Substitutions in a minibinder against a SnoaL-like domain-containing protein

The starting design was an 81-residue minibinder that sat against its target, a SnoaL-like domain-containing protein, with one strand paired to a target strand and a helix resting alongside. All structures and effects on binding here were computed rather than measured, and may not hold in an experiment.

Target sequence: MRNPSDVVKAYFDAWSAKDEAKVRGTLAPGVRFEGVLASAEGVEACVKGLVHGMWKVSPRMTVLHRFVDGDDVLTWFEIHPFDKGPVQVANWSHVEDGLITHIRVTFDPRPMLEAR

Starting design: QIGIYTLDLGKNKFSFRGRAKDLLEAFLAFMGPFVPEVPDDEEVVRIFEEIKRGREMSEEELDRKMQAGLRLFSRRVRRAR

Here is the predicted structure of the unmutated complex.
């Protein structure tokens, strides 16, 4: 299937395009997301978290770097919560059979919590 | 202080981690997309409306209501589908 770098790139490209269907197509049925303020399990929970959460909180998102180690992909990207920031975010994604099975995200949540 | 607030829909689960008052707006913004799909259920509507006034509650009371609301909401959505 797709190699890890390609599927994770597709995920972030779909995020930039606000393309919900393409995001859904990169995720394994049992995908697990672990973030600073939230976690999710399952494709619909992850997609709704993006659509109703991050895409509204920070419409802009810019990928800065991507690093690949086998089935693990680390993407360093930037968001602008409530049109403030930037806030830099680290995304670790694990890929199996061409689909993302695990996502872990780390960032400083204070700008987001303070801007509300 | 730190709570875990889980919406369990079977195949899909979503959780928030933090203090209830810090999470209130995120909780309401995420739950909003699911409320329109639940049939006219007065109990679900009532508890969601109570949580909207969560800034006026103590941290302990808001924690209890968010936990209770998630359990009730999850049961109603699962049964409706």

In the binder's second strand, K13, S15 and R17 made backbone hydrogen bonds to target E41, S39 and L37, respectively, while F14 lay against target A38, A40 and A45. In the preceding loop, binder N12 touched target G42 and hydrogen-bonded to the backbone of target E44 and A45, near the start of a helix. From the binder's first helix, F30 met target K48 and G49, P33 met target H52, F34 met target K48, and D22 made a backbone hydrogen bond to target R116. Every substitution below was in the binder, and each design was built on the running best and compared with it.

The first design, F14->L/A26->L, ranked far better than the start. Binder L14 left the alanines that the phenylalanine had covered and met target L50, while L26 reached target L37 from a position that had held no steady contact. Binder D22, E25 and F30 also picked up target L113, F82 and L50, respectively. Better nesting of hydrophobic side chains is a plausible explanation, although neither substitution can be credited separately. Both were carried forward.

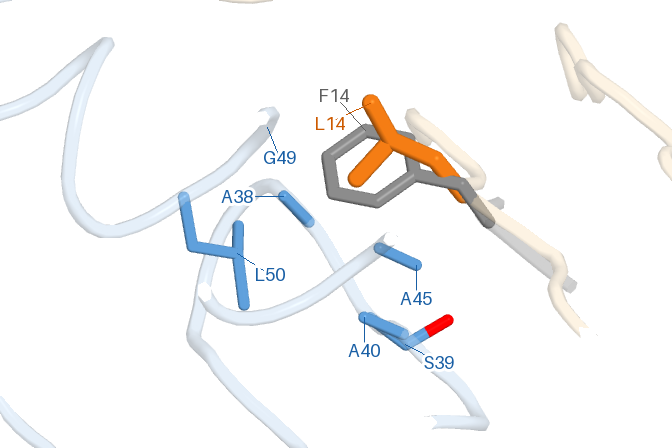
F14->L near target A38, A40, A45 and L50, with the old side chain in gray, the new one in orange and target residues in blue. The close-ups each come from a single predicted structure, whose polar contacts are dashed; the text goes by what most predictions agree on, which may be fewer bonds.

S15->H/F34->V ranked far worse than the running best. Binder H15 kept the backbone bond to target S39 and added a hydrogen bond to target E41. V34, however, touched target H52 in place of K48 and G49, and binder L14 and F30 both lost target L50. That disturbed packing may have outweighed the new bond, perhaps because valine is short and poorly suited to a helix.

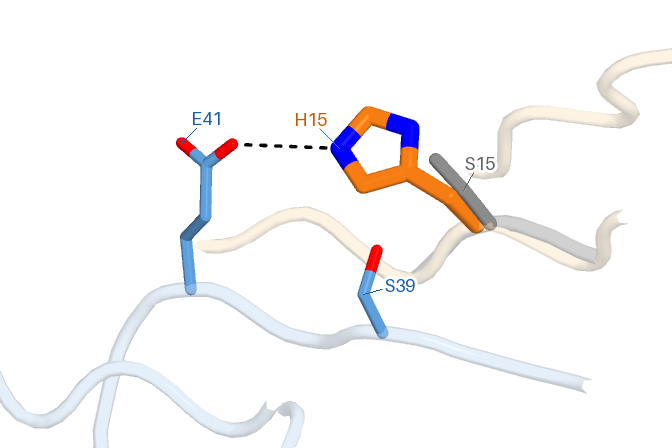
S15->H beside target S39 and E41.

On its own, N12->K was predicted to be very damaging. The asparagine had been hydrogen-bonding to the backbone of target V43, E44 and A45, and with lysine the binder could no longer be placed reliably. The first turn of a helix exposes backbone NH groups that need an acceptor. Asparagine can supply one and lysine's side chain cannot, which probably accounts for the loss.

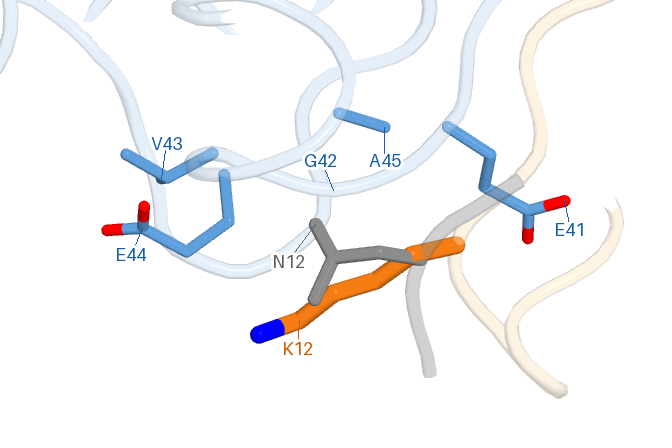
N12->K beside target G42, V43, E44 and A45.

With F73->L, the design outperformed the running best in silico by a wide margin. Neither side chain at this position, in the binder's third helix, made steady contact with the target. Elsewhere, binder F16 gained target L37, F30 traded target G49 for V57, and E37 came against target K48, while D22 lost target L113 and L26 lost target L37. The smaller residue may have let the binder repack internally, but the contacts do not establish the cause. L73 was kept.

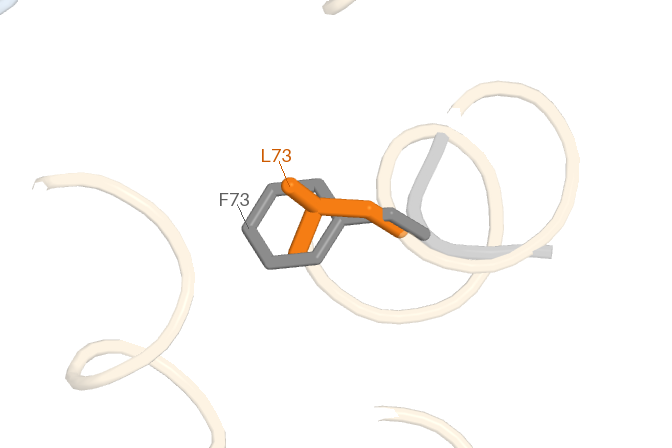
F73->L, with no target residue close enough to be drawn.

E25->K/F34->L was expected to hurt considerably. Binder K25 stayed on target F82 and added E114, whereas L34 held target K48 but lost G49. The packing of binder F16 on target L37, L26 on target V57 and E37 on target K48 also disappeared. Leucine may cover the flat surface at a helical glycine less well than an aromatic ring does, though the charge reversal could also have contributed.

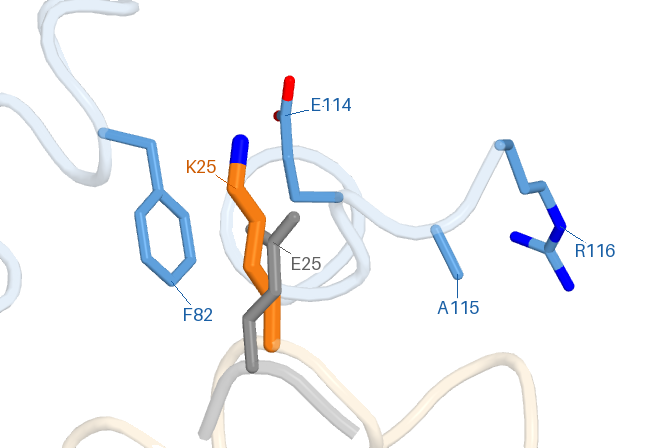
E25->K among target F82, E114, A115 and R116.

The design carrying N12->E/L26->R underperformed badly in silico. Binder E12 still touched target E44 but made none of the asparagine's backbone hydrogen bonds. L26 had been lodged among target V57, F82 and M112; the arginine lay against target H52 instead, and the binder shifted on the target. Glutamate may be too long for the helix end, and a charged group is a poor match for that hydrophobic patch, so either could have been responsible.

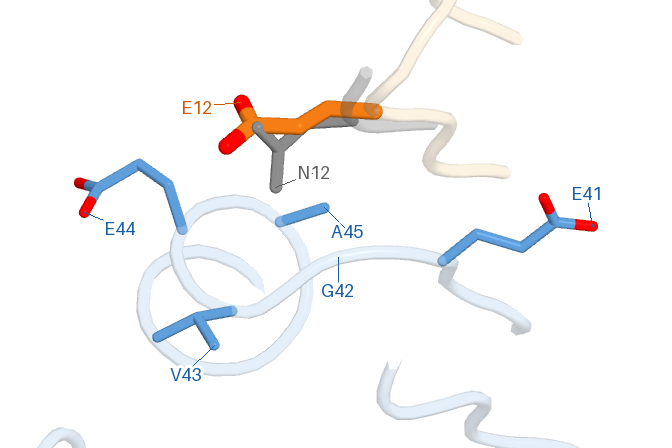
N12->E next to target G42, V43, E44 and A45.

L24->D/E25->L was predicted to be tolerated, ranking about level with the running best. Binder D24 formed a salt bridge to target R116 where leucine had made no lasting contact, and L25 lay on target F82 as glutamate had. An exposed salt bridge often gains little over leaving both charges in water, which may be why nothing improved. The pair was not kept.

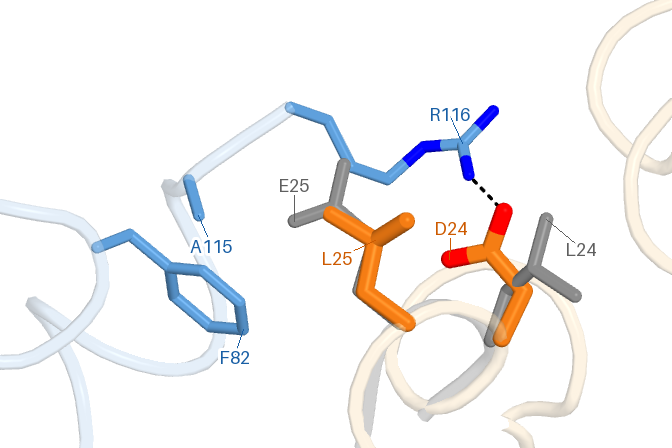
L24->D/E25->L near target F82, A115 and R116.

S15->N/E37->D left the ranking essentially unchanged and was set aside. Binder N15 preserved the bond to target S39, as one might expect of a bond made through the backbone. D37 kept the salt bridge to target K48 but no longer packed against it, and binder A29 gained target K56. The shorter acid apparently served about as well.

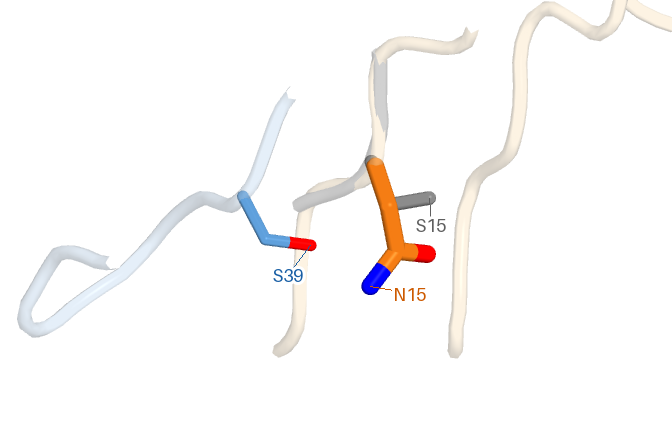
S15->N beside target S39.

For L24->I, the predicted effect was negligible. Neither isomer held a contact with the target, and although binder A29 again met target K56, this brought no evident benefit. Position 24 seemed peripheral to the interface, and the leucine stayed.

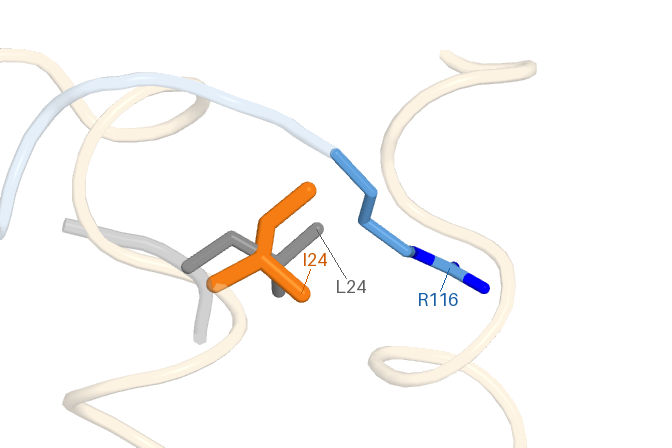
L24->I with target R116 nearby.

S15->H/F34->Q ranked worse. Binder H15 maintained the strand pairing with target S39, but Q34 only grazed target K56, where the phenylalanine had covered target K48 and G49. Binder V35 moved onto those residues, and L26 lost target V57. Every replacement of F34 had accompanied a decline, suggesting that the ring mattered. None was made alone, however, and H15 could share the blame here.

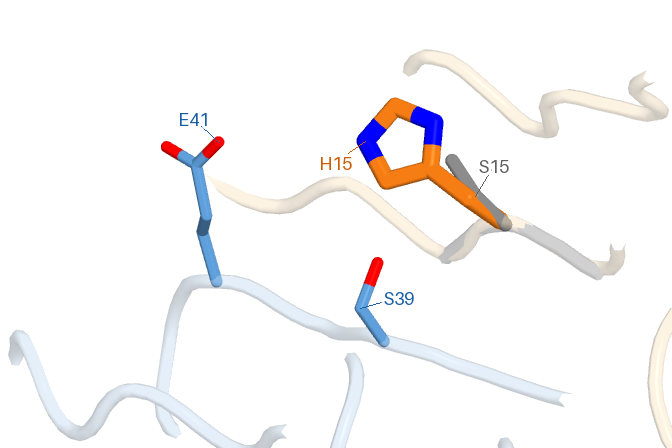
S15->H with target S39 and E41.

The single substitution E25->V was predicted to be neutral and was not adopted. Valine retained the contact with target F82 and also touched target A115. Together with the earlier leucine, this suggested that binder position 25 could lean on the target's ring without needing a negative charge.

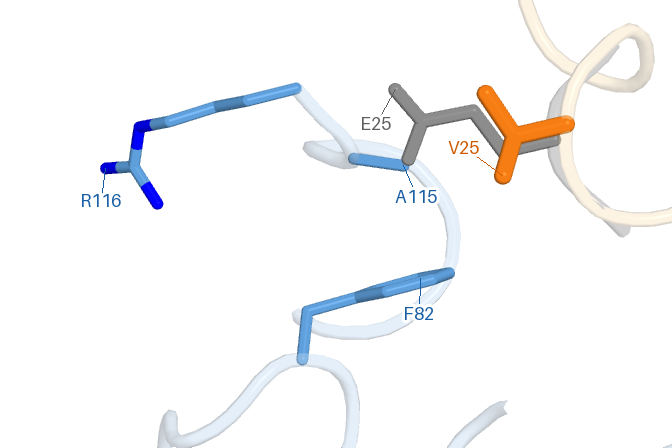
E25->V near target F82, A115 and R116.

F16->T/F30->Y was predicted to destabilize the complex severely. Binder F16 had covered target L37 and A38, and F30 had sat among target L50, G53, M54 and V57. The variant had no dependable placement from which to read new contacts. A tyrosine hydroxyl may be hard to bury in that nonpolar site, and threonine would remove much of the hydrophobic surface at position 16, but the two effects could not be separated.

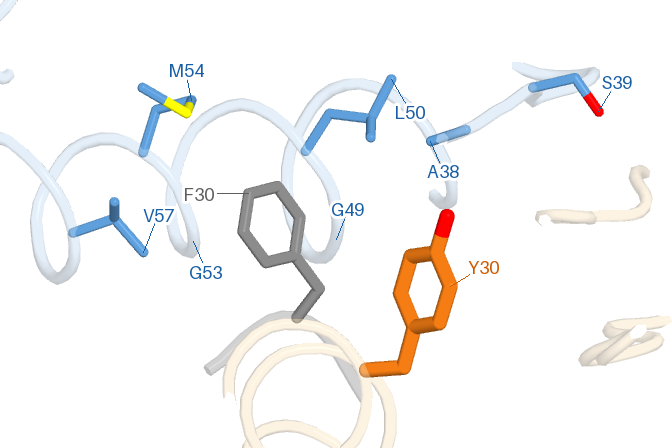
F30->Y laid onto the earlier design's pose, among target G49, L50, G53, M54 and V57.

F16->L/L70->V ranked better and became the running best. Binder L16 kept target A38 and gave up target L37, while position 70, in the third helix, had no steady target contact before or after. Binder D22 regained target L113, A29 settled against target G53, and F30 lost target V57. Smaller hydrophobic side chains may have let the first helix seat differently, though the contacts neither clearly explain the gain nor assign it to one substitution.

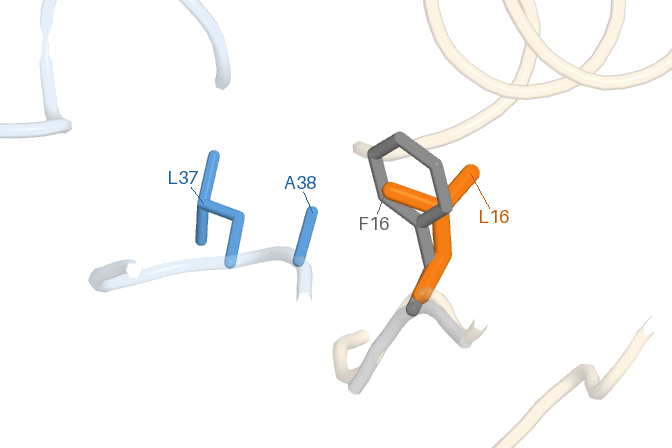
F16->L against target L37 and A38.

N12->Y/P33->D underperformed the running best in silico. Binder Y12 still lay against target G42 and E44, but the hydrogen bonds to the target backbone were gone. D33 exchanged proline's contact with target K48 for a salt bridge to target K56, and binder A29 left target G53 and made a backbone hydrogen bond to that same lysine. These polar additions apparently could not make up for the losses, with the bonds at position 12 the likeliest cost.

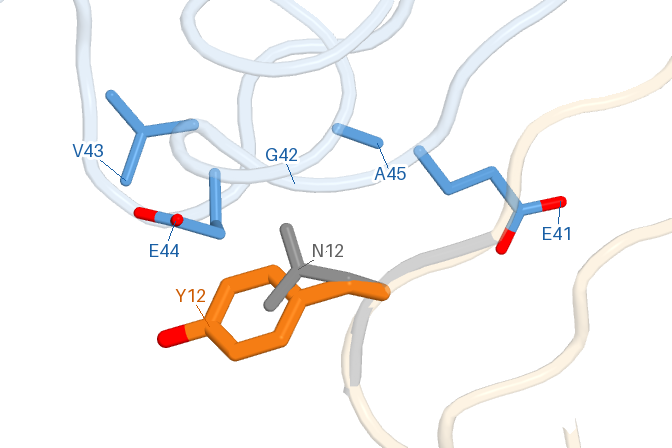
N12->Y alongside target G42, V43, E44 and A45.

The combination S15->N/D22->Q ranked far worse. Binder S15 had paired with target S39 and D22 had rested on target L113, but no trustworthy arrangement emerged for the variant. Since N15 had been tolerated in an earlier design, suspicion fell mainly on Q22, which is longer than aspartate and uncharged.

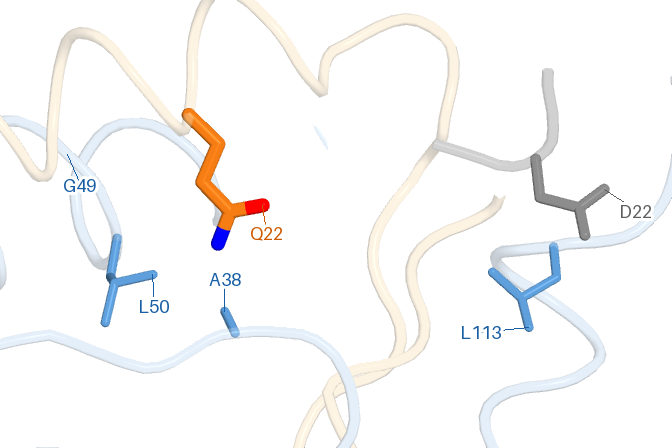
D22->Q laid onto the earlier design's pose, with target A38, G49, L50 and L113.

D22->Y, made alone, was predicted to be highly damaging. The binder again lacked a reliable position on the target, and this time the effect belonged to residue 22. The aspartate's contact with target L113 hardly explains so large a loss. There may be little room for a longer side chain, or the aspartate may support the beginning of the binder's own helix; either reading fits both glutamine and tyrosine.

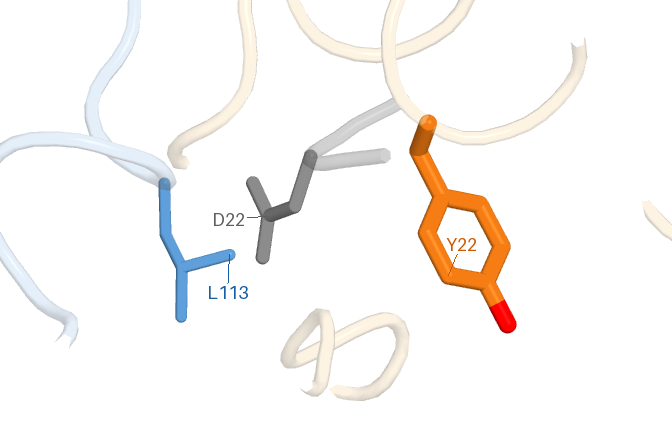
D22->Y laid onto the earlier design's pose, beside target L113.

I4->V/E25->P was expected neither to help nor to hurt, and was not carried forward. Binder position 4, in the first strand, made no steady target contact with either residue. P25 stayed on target F82 and rested against target R116, replacing the glutamate's salt bridge to it. That bridge therefore looked dispensable, and proline was perhaps accepted because it fell early in the helix, where its missing backbone NH matters less.

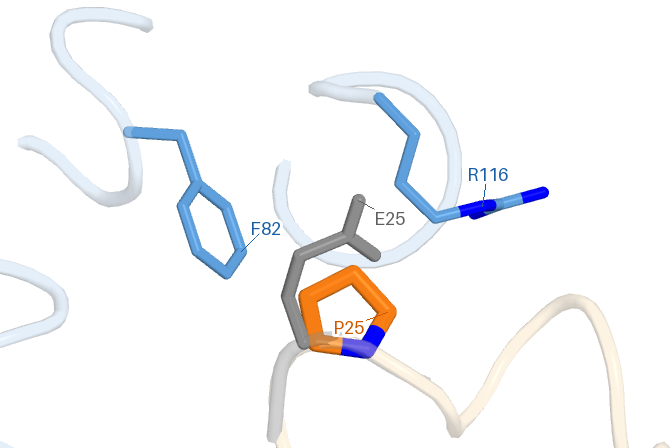
E25->P beside target F82 and R116.

N12->D ranked about the same as the running best, so the asparagine stayed. Binder D12 reproduced the contacts with target G42 and E44 and the hydrogen bonds to the backbone of target V43, E44 and A45, although binder L26 lost target M112. Aspartate places an acceptor oxygen at the same reach as asparagine. That geometry would explain why it was tolerated when the designs with lysine, glutamate or tyrosine here all fell back.

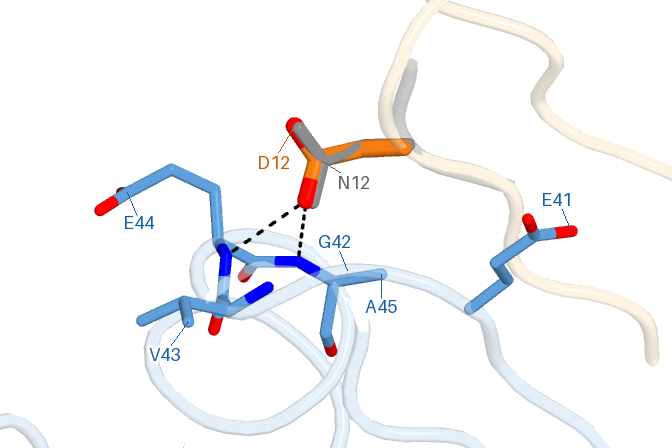
N12->D near target G42, V43, E44 and A45.

The best design overall carried F14->L/F16->L/A26->L/L70->V/F73->L. It ranked far better than the start, and its interface was predicted with confidence.

Final design: QIGIYTLDLGKNKLSLRGRAKDLLELFLAFMGPFVPEVPDDEEVVRIFEEIKRGREMSEEELDRKMQAGVRLLSRRVRRAR

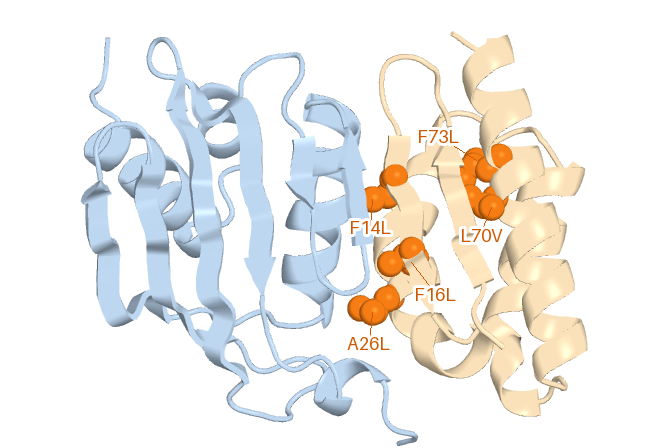
The whole final complex, with the target in pale blue, the binder in pale orange and the side chains that differ from the start as orange spheres.

For this target, the predictions favor a binder strand that pairs through positions 13, 15 and 17 with the backbone of target E41, S39 and L37, preceded by a short acceptor, asparagine or aspartate, at position 12 to cap the target helix. Beside that they favor a hydrophobic face: L14 on target L50, L16 on target A38, L26 among target V57, F82 and M112, F30 over target L50, G53 and M54, and F34 across target E44, K48 and G49. Those side-chain preferences rest on paired substitutions, whereas aspartate at 22 and leucine at 73, away from the interface, each have support from a single change. Either acid at binder position 37 can pair with target K48, and positions 24 and 25 are fairly permissive. The predictions argue against longer side chains at 12 or 22, against polar or charged groups in the hydrophobic face, and against giving up the ring at 34, and they give little reason to chase extra salt bridges at the rim.